Side-chain swaps in an antibody Fv modeled against a bacterial HIT domain-containing protein

The starting design is an antibody Fv whose heavy chain (HC) and light chain (LC) sit against a largely charged, loop-rich surface of a bacterial HIT domain-containing protein. All structures and binding outcomes here are computed predictions, not measurements.

Target: MTCIFCQILARELPGEILYEDEDLGVIRDVNPEAPVHLLIIPKRHFDSMNSLDEKTAQIAAKMFLAAKKMAEAHGIQSGYKVLINNGMGAGQQVRHLHMHLMGGWERRQGRR

Starting design: VH: EVQLQESGAELMKPGASVKISCKATGYNIADYWLEWIKQRPGHSLEWIGEINPLFGKIYYNEKVKGKVTFTADASSNTAYMQLSSLTSEDSAVYYCARFSKEGMYWGQGTTLTVSS VL: DIELTQSPATLSVTPGDSVSLSCRASQSVDDQLHWYQQKSHESPRLLIKYANKLLSGIPSRFSGSGSGTDFTLSINSVETEDFGVYFCQQRFSRVRTFGGGTKLDIK

Numbering is sequential along each chain, with no antibody scheme applied, and binder residues are marked HC or LC. Target Arg11 forms a salt bridge with HC Glu50 and touches HC Trp33 and LC Arg96. Target Glu12 takes a salt bridge from LC Lys49 and a hydrogen bond from LC Tyr50. HC aromatic rings cover target Ala10, Pro14, Glu16 and Ile17, while the LC reaches target Glu20, Lys43 and Arg44. Each mutant is made from, and compared with, the best design so far, called the parent sequence.

If LC Phe92→Trp is tested, it should come out ahead of the parent sequence. This CDR-L3 residue keeps its backbone hydrogen bond and packing with target Lys43, and the larger indole also reaches target Arg44. The added surface plausibly outweighs the loss of the salt bridge between LC Asp30 and that arginine. The swap is carried forward.

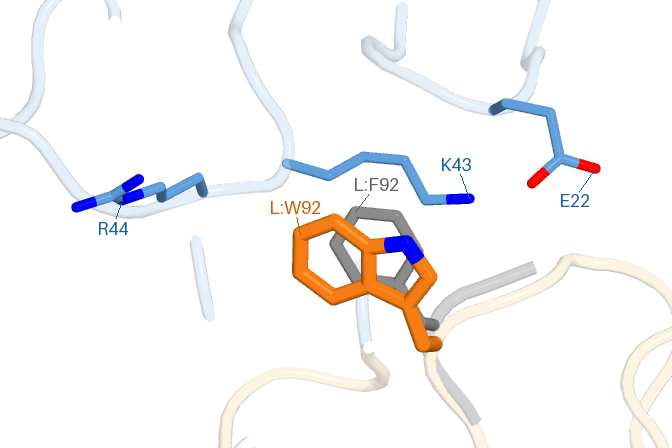
LC Phe92→Trp beside target Glu22, Lys43 and Arg44, with the old side chain gray, the new one orange and target residues blue. Here and below, any dashes link polar atoms that lie close in one sampled model; the discussion ignores those that don't recur across predictions.

The binder bearing HC Tyr59→Thr is predicted to perform like the parent sequence. The CDR-H2 tyrosine hydrogen-bonds to the backbone of target Ile17, whereas the shorter threonine makes no lasting contact. That bond appears dispensable, and the parent sequence stands.

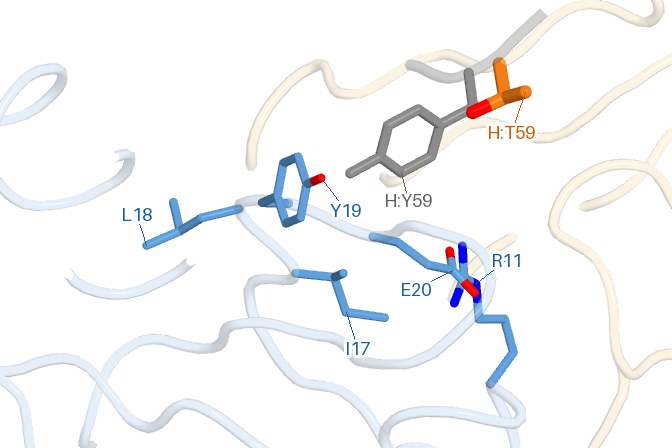
HC Tyr59→Thr with target Arg11 and Ile17 through Glu20.

Carrying LC Tyr50→Phe, the binder is expected to bind worse than the parent sequence. The CDR-L2 ring still lies against target Glu12 and adds contacts with target Met1 and Ala10, but without its hydroxyl it cannot hydrogen-bond to the glutamate. Extra packing apparently does not replace that polar partner, so tyrosine stays.

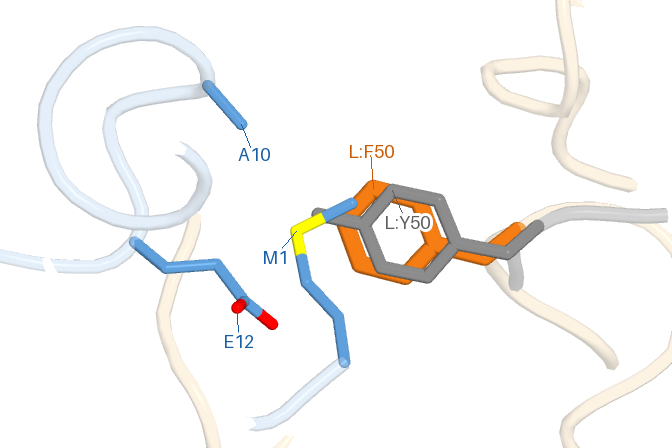
LC Tyr50→Phe with target Met1, Ala10 and Glu12.

If LC Tyr50→Arg and LC Arg94→Tyr are tested together, the mutant should fall behind the parent sequence. LC Arg50 gives target Glu12 a salt bridge in place of ring packing and a hydrogen bond. In CDR-L3, LC Tyr94 keeps the contact with target Glu20 and extends to target Asp21. Losing either the ring at the first site or a positive charge near these acids could be responsible. Neither swap is kept.

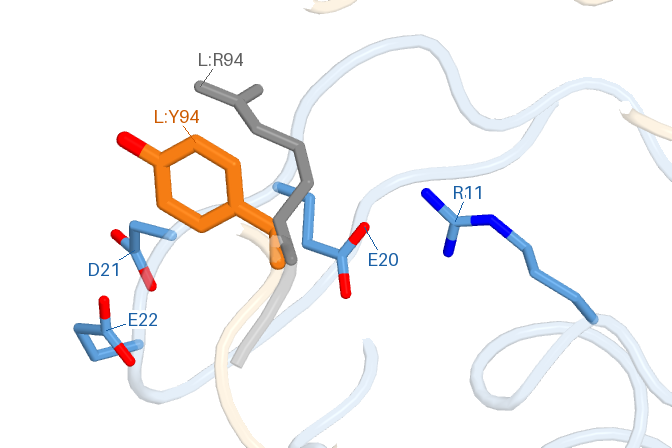
LC Arg94→Tyr with target Arg11, Glu20, Asp21 and Glu22.

The binder bearing HC Trp33→Tyr and LC Asp31→His is predicted to outperform the parent sequence. In CDR-H1, tyrosine preserves the packing against target Arg11 and Ile17 but gives up a hydrogen bond to the backbone of target Gly15. LC position 31 has no stable target contact before or after. Nearby, HC Tyr32 now meets target Leu13 and HC Lys57 meets target Glu16, while LC Arg96 stops packing against target Arg11. The smaller ring may let its neighbors settle closer, though neither swap can be credited alone. Both are carried forward.

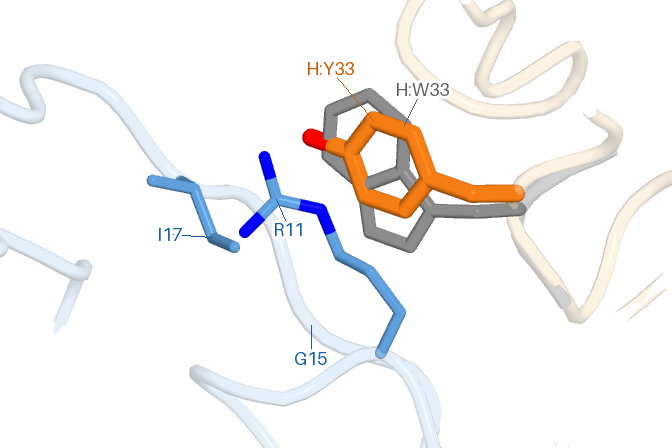
HC Trp33→Tyr with target Arg11, Gly15 and Ile17.

Carrying HC Ser100→Arg and LC Arg94→Ile, the binder is expected to bind far worse than the parent sequence. HC position 100, in CDR-H3, only grazes target Glu12 with either side chain. LC Ile94 still touches target Glu20 but cannot keep the arginine's salt bridge to it, and HC Phe99 loses target Ala10. The missing charge pair and the added bulk in CDR-H3 may both contribute. The pair is dropped.

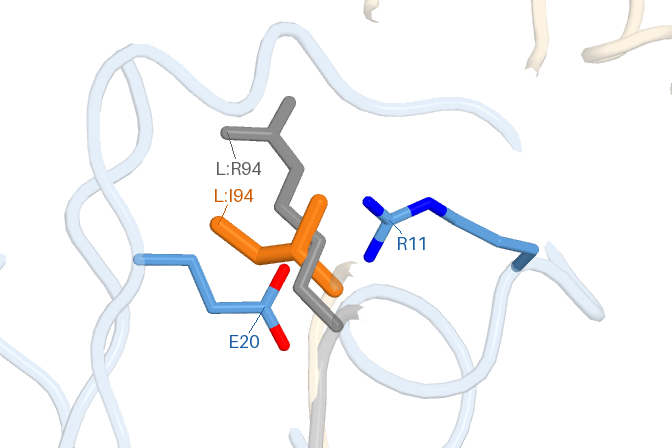
LC Arg94→Ile with target Arg11 and Glu20.

If HC Tyr33→Val and HC Ser100→Gly are tested, the mutant should come out far behind the parent sequence. Valine touches target Arg11 but no longer spans to target Ile17, and glycine, like serine, scarcely meets target Glu12. Reduced packing or a looser CDR-H3 could explain the drop, and neither swap is retained.

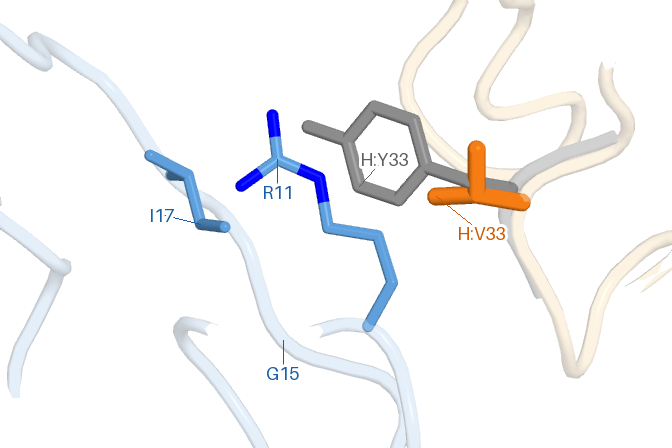
HC Tyr33→Val with target Arg11, Gly15 and Ile17.

The binder bearing HC Phe55→Gly and LC Arg94→Lys performs like the parent sequence in the model. Removing the CDR-H2 ring nearly abolishes its contact with target Glu16. The lysine stays against target Glu20, exchanging the salt bridge for a hydrogen bond to its backbone. New bonds from HC Tyr33 and HC Lys57 to the backbone of target Ile17 and Leu18 may offset the losses. The parent sequence is unchanged.

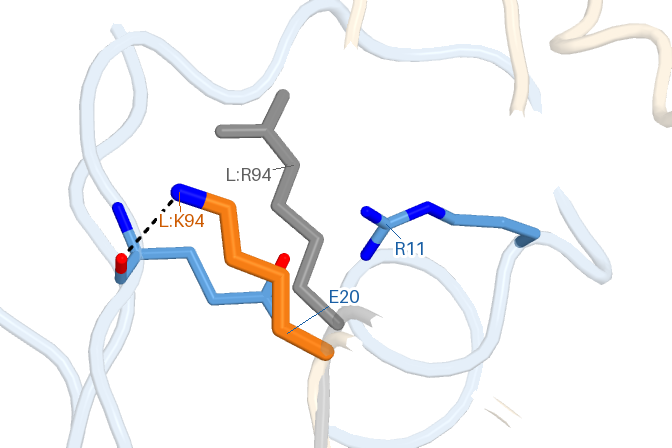
LC Arg94→Lys with target Arg11 and Glu20.

Carrying HC Lys101→Pro and LC Gln32→Lys, the binder is predicted to bind better than the parent sequence. Proline keeps the contact with target Glu12 and loses the one with target Leu13. LC Lys32 just brushes target Lys43, where glutamine made no lasting contact. These contacts do not explain the gain, although proline might stiffen CDR-H3 in a useful shape. Both swaps are carried forward.

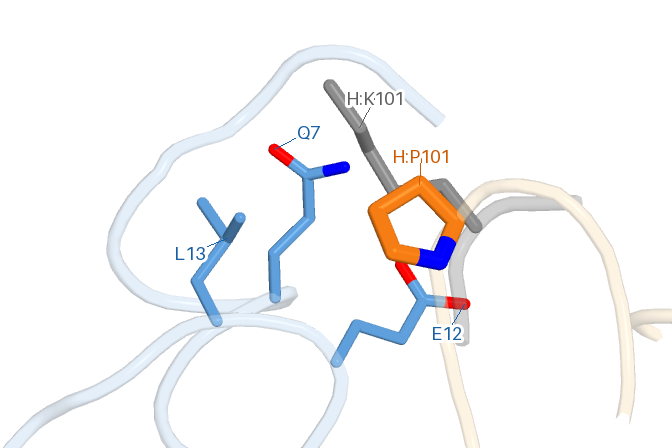
HC Lys101→Pro with target Gln7, Glu12 and Leu13.

If LC Lys53→Glu is tested, it should finish level with the parent sequence. The CDR-L2 lysine has no persistent partner on the target, while glutamate hydrogen-bonds to the backbone of target Met1. A bond to a potentially mobile chain end may be worth little, and the swap is not adopted.

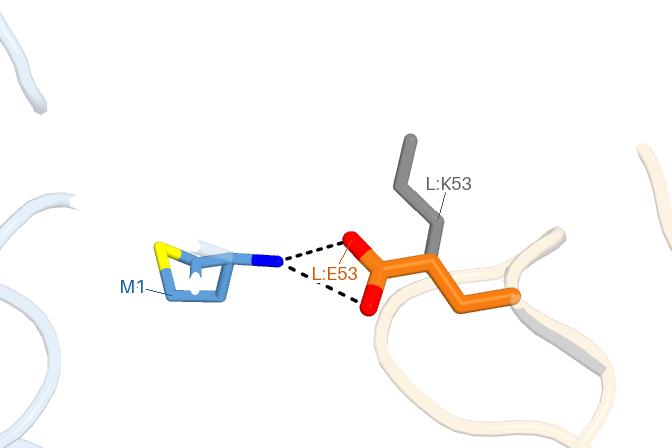
LC Lys53→Glu with target Met1.

The binder bearing LC Lys53→Glu and LC Arg96→Met is predicted to underperform the parent sequence by a wide margin. LC Glu53 only skims target Met1 and Thr2. In CDR-L3, methionine rests against target Arg11 and removes a positive charge from beside it, which looks favorable, but HC Phe99 loses target Ala10. Because the glutamate swap alone is neutral, replacing LC Arg96 is the likely cause; the arginine may help organize the surrounding side chains. Both swaps are discarded.

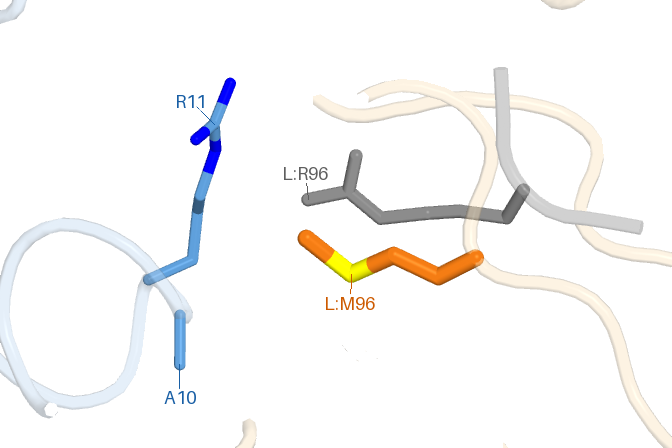
LC Arg96→Met with target Ala10 and Arg11.

Carrying HC Phe55→Tyr and LC Arg96→Met, the binder is expected to bind far worse than the parent sequence. Tyrosine covers target Gly15 and Glu16 as phenylalanine does, while methionine hardly reaches target Arg11. HC Phe99 again loses target Ala10, and LC Arg94 no longer packs against target Glu20. The repeated pattern points toward a need for LC Arg96, without clearing the tyrosine. Neither swap is kept.

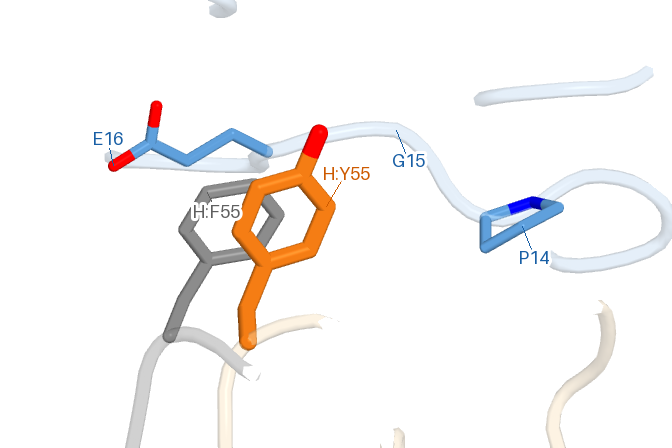
HC Phe55→Tyr with target Pro14, Gly15 and Glu16.

If HC Phe55→Tyr is tested with HC Ser100→Gly, the mutant should land far behind the parent sequence. Tyrosine retains target Glu16 but not target Gly15. Glycine remains at the fringe of target Glu12, which loses its contact with HC Pro101 and gains one with HC Tyr32. A more flexible CDR-H3 would fit both mutants containing HC Gly100, but neither swap is examined alone. The parent sequence stands.

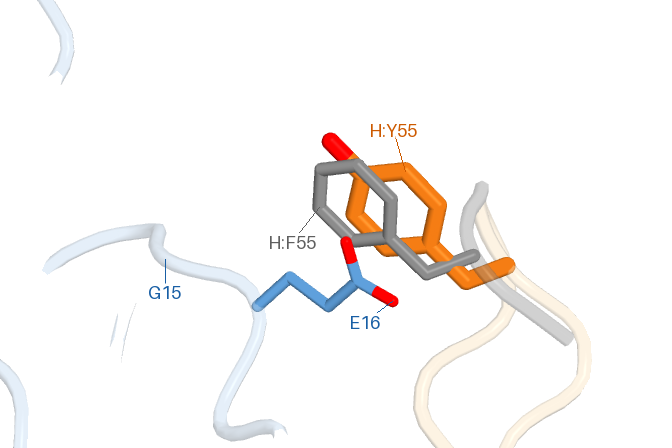
HC Phe55→Tyr with target Gly15 and Glu16.

The binder bearing HC Pro101→Phe and LC Lys49→Arg greatly underperforms the parent sequence in the model. Phenylalanine contacts target Glu12 as proline does, but at the LC framework position arginine fails to keep the salt bridge to that glutamate, despite having the same charge as lysine. The broken bridge, the loss of proline's rigidity, or both could account for the result. The pair is set aside.

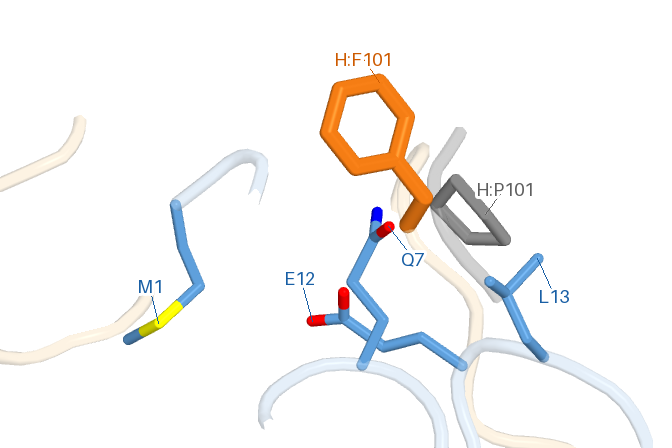
HC Pro101→Phe with target Met1, Gln7, Glu12 and Leu13.

Carrying HC Asp31→Ile and HC Glu50→Asp, the binder is predicted to bind far worse than the parent sequence. HC position 31 goes from grazing target Pro14 to lying against target Ala73, and the Fv shifts on the target. HC Asp50, one methylene shorter than glutamate, loses the salt bridge to target Arg11. Insufficient reach is a plausible cause, though the isoleucine may also drive the shift. Neither swap is adopted.

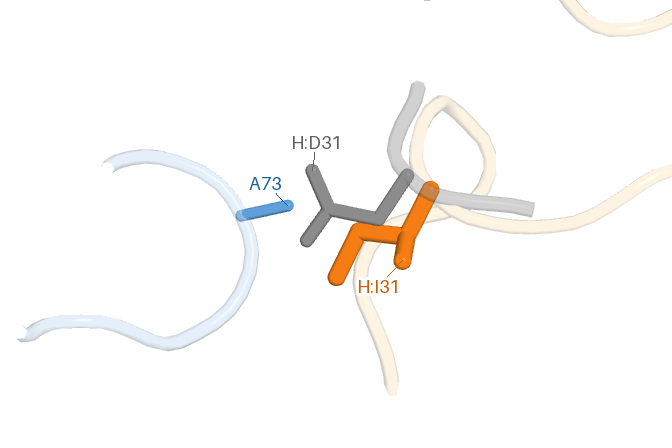
HC Asp31→Ile with target Ala73, the old binder laid onto the new pose.

The best design overall combines HC Trp33→Tyr, HC Lys101→Pro, LC Asp31→His, LC Gln32→Lys and LC Phe92→Trp. It is predicted to bind far better than the starting design, and its interface is modeled with confidence.

Final design: VH: EVQLQESGAELMKPGASVKISCKATGYNIADYYLEWIKQRPGHSLEWIGEINPLFGKIYYNEKVKGKVTFTADASSNTAYMQLSSLTSEDSAVYYCARFSPEGMYWGQGTTLTVSS VL: DIELTQSPATLSVTPGDSVSLSCRASQSVDHKLHWYQQKSHESPRLLIKYANKLLSGIPSRFSGSGSGTDFTLSINSVETEDFGVYFCQQRWSRVRTFGGGTKLDIK

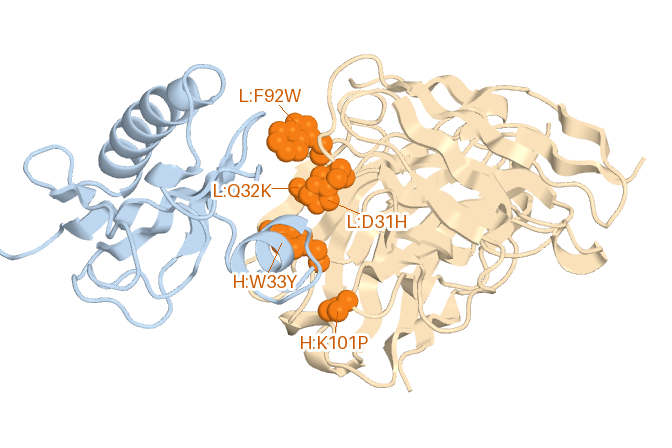
The whole final complex, with the target pale blue, the binder pale orange and side chains that differ from the start as orange spheres.

The predictions favor a binder built around target Arg11 and Glu12. For the arginine, they favor a full-length glutamate at HC 50 and an aromatic ring at HC 33 that also reaches target Ile17. For the glutamate, they favor lysine at LC 49, the tyrosine hydroxyl at LC 50, and packing from HC Phe99 and HC Pro101. Farther out, tryptophan at LC 92 covers target Lys43 and Arg44, and a long positive side chain at LC 94 appears to suit target Glu20. The preferences at LC 50 and LC 92 rest on single swaps, while most others are inferred from paired swaps.

The predictions argue against shortening the partners of target Arg11, placing glycine or arginine at HC 100, or exchanging LC Arg96 for methionine to relieve an apparent charge clash. Hydrogen bonds from HC 59 and LC 53 seem to matter little, whereas around target Arg11 and Glu12 even a swap that preserves charge can cost a modeled salt bridge.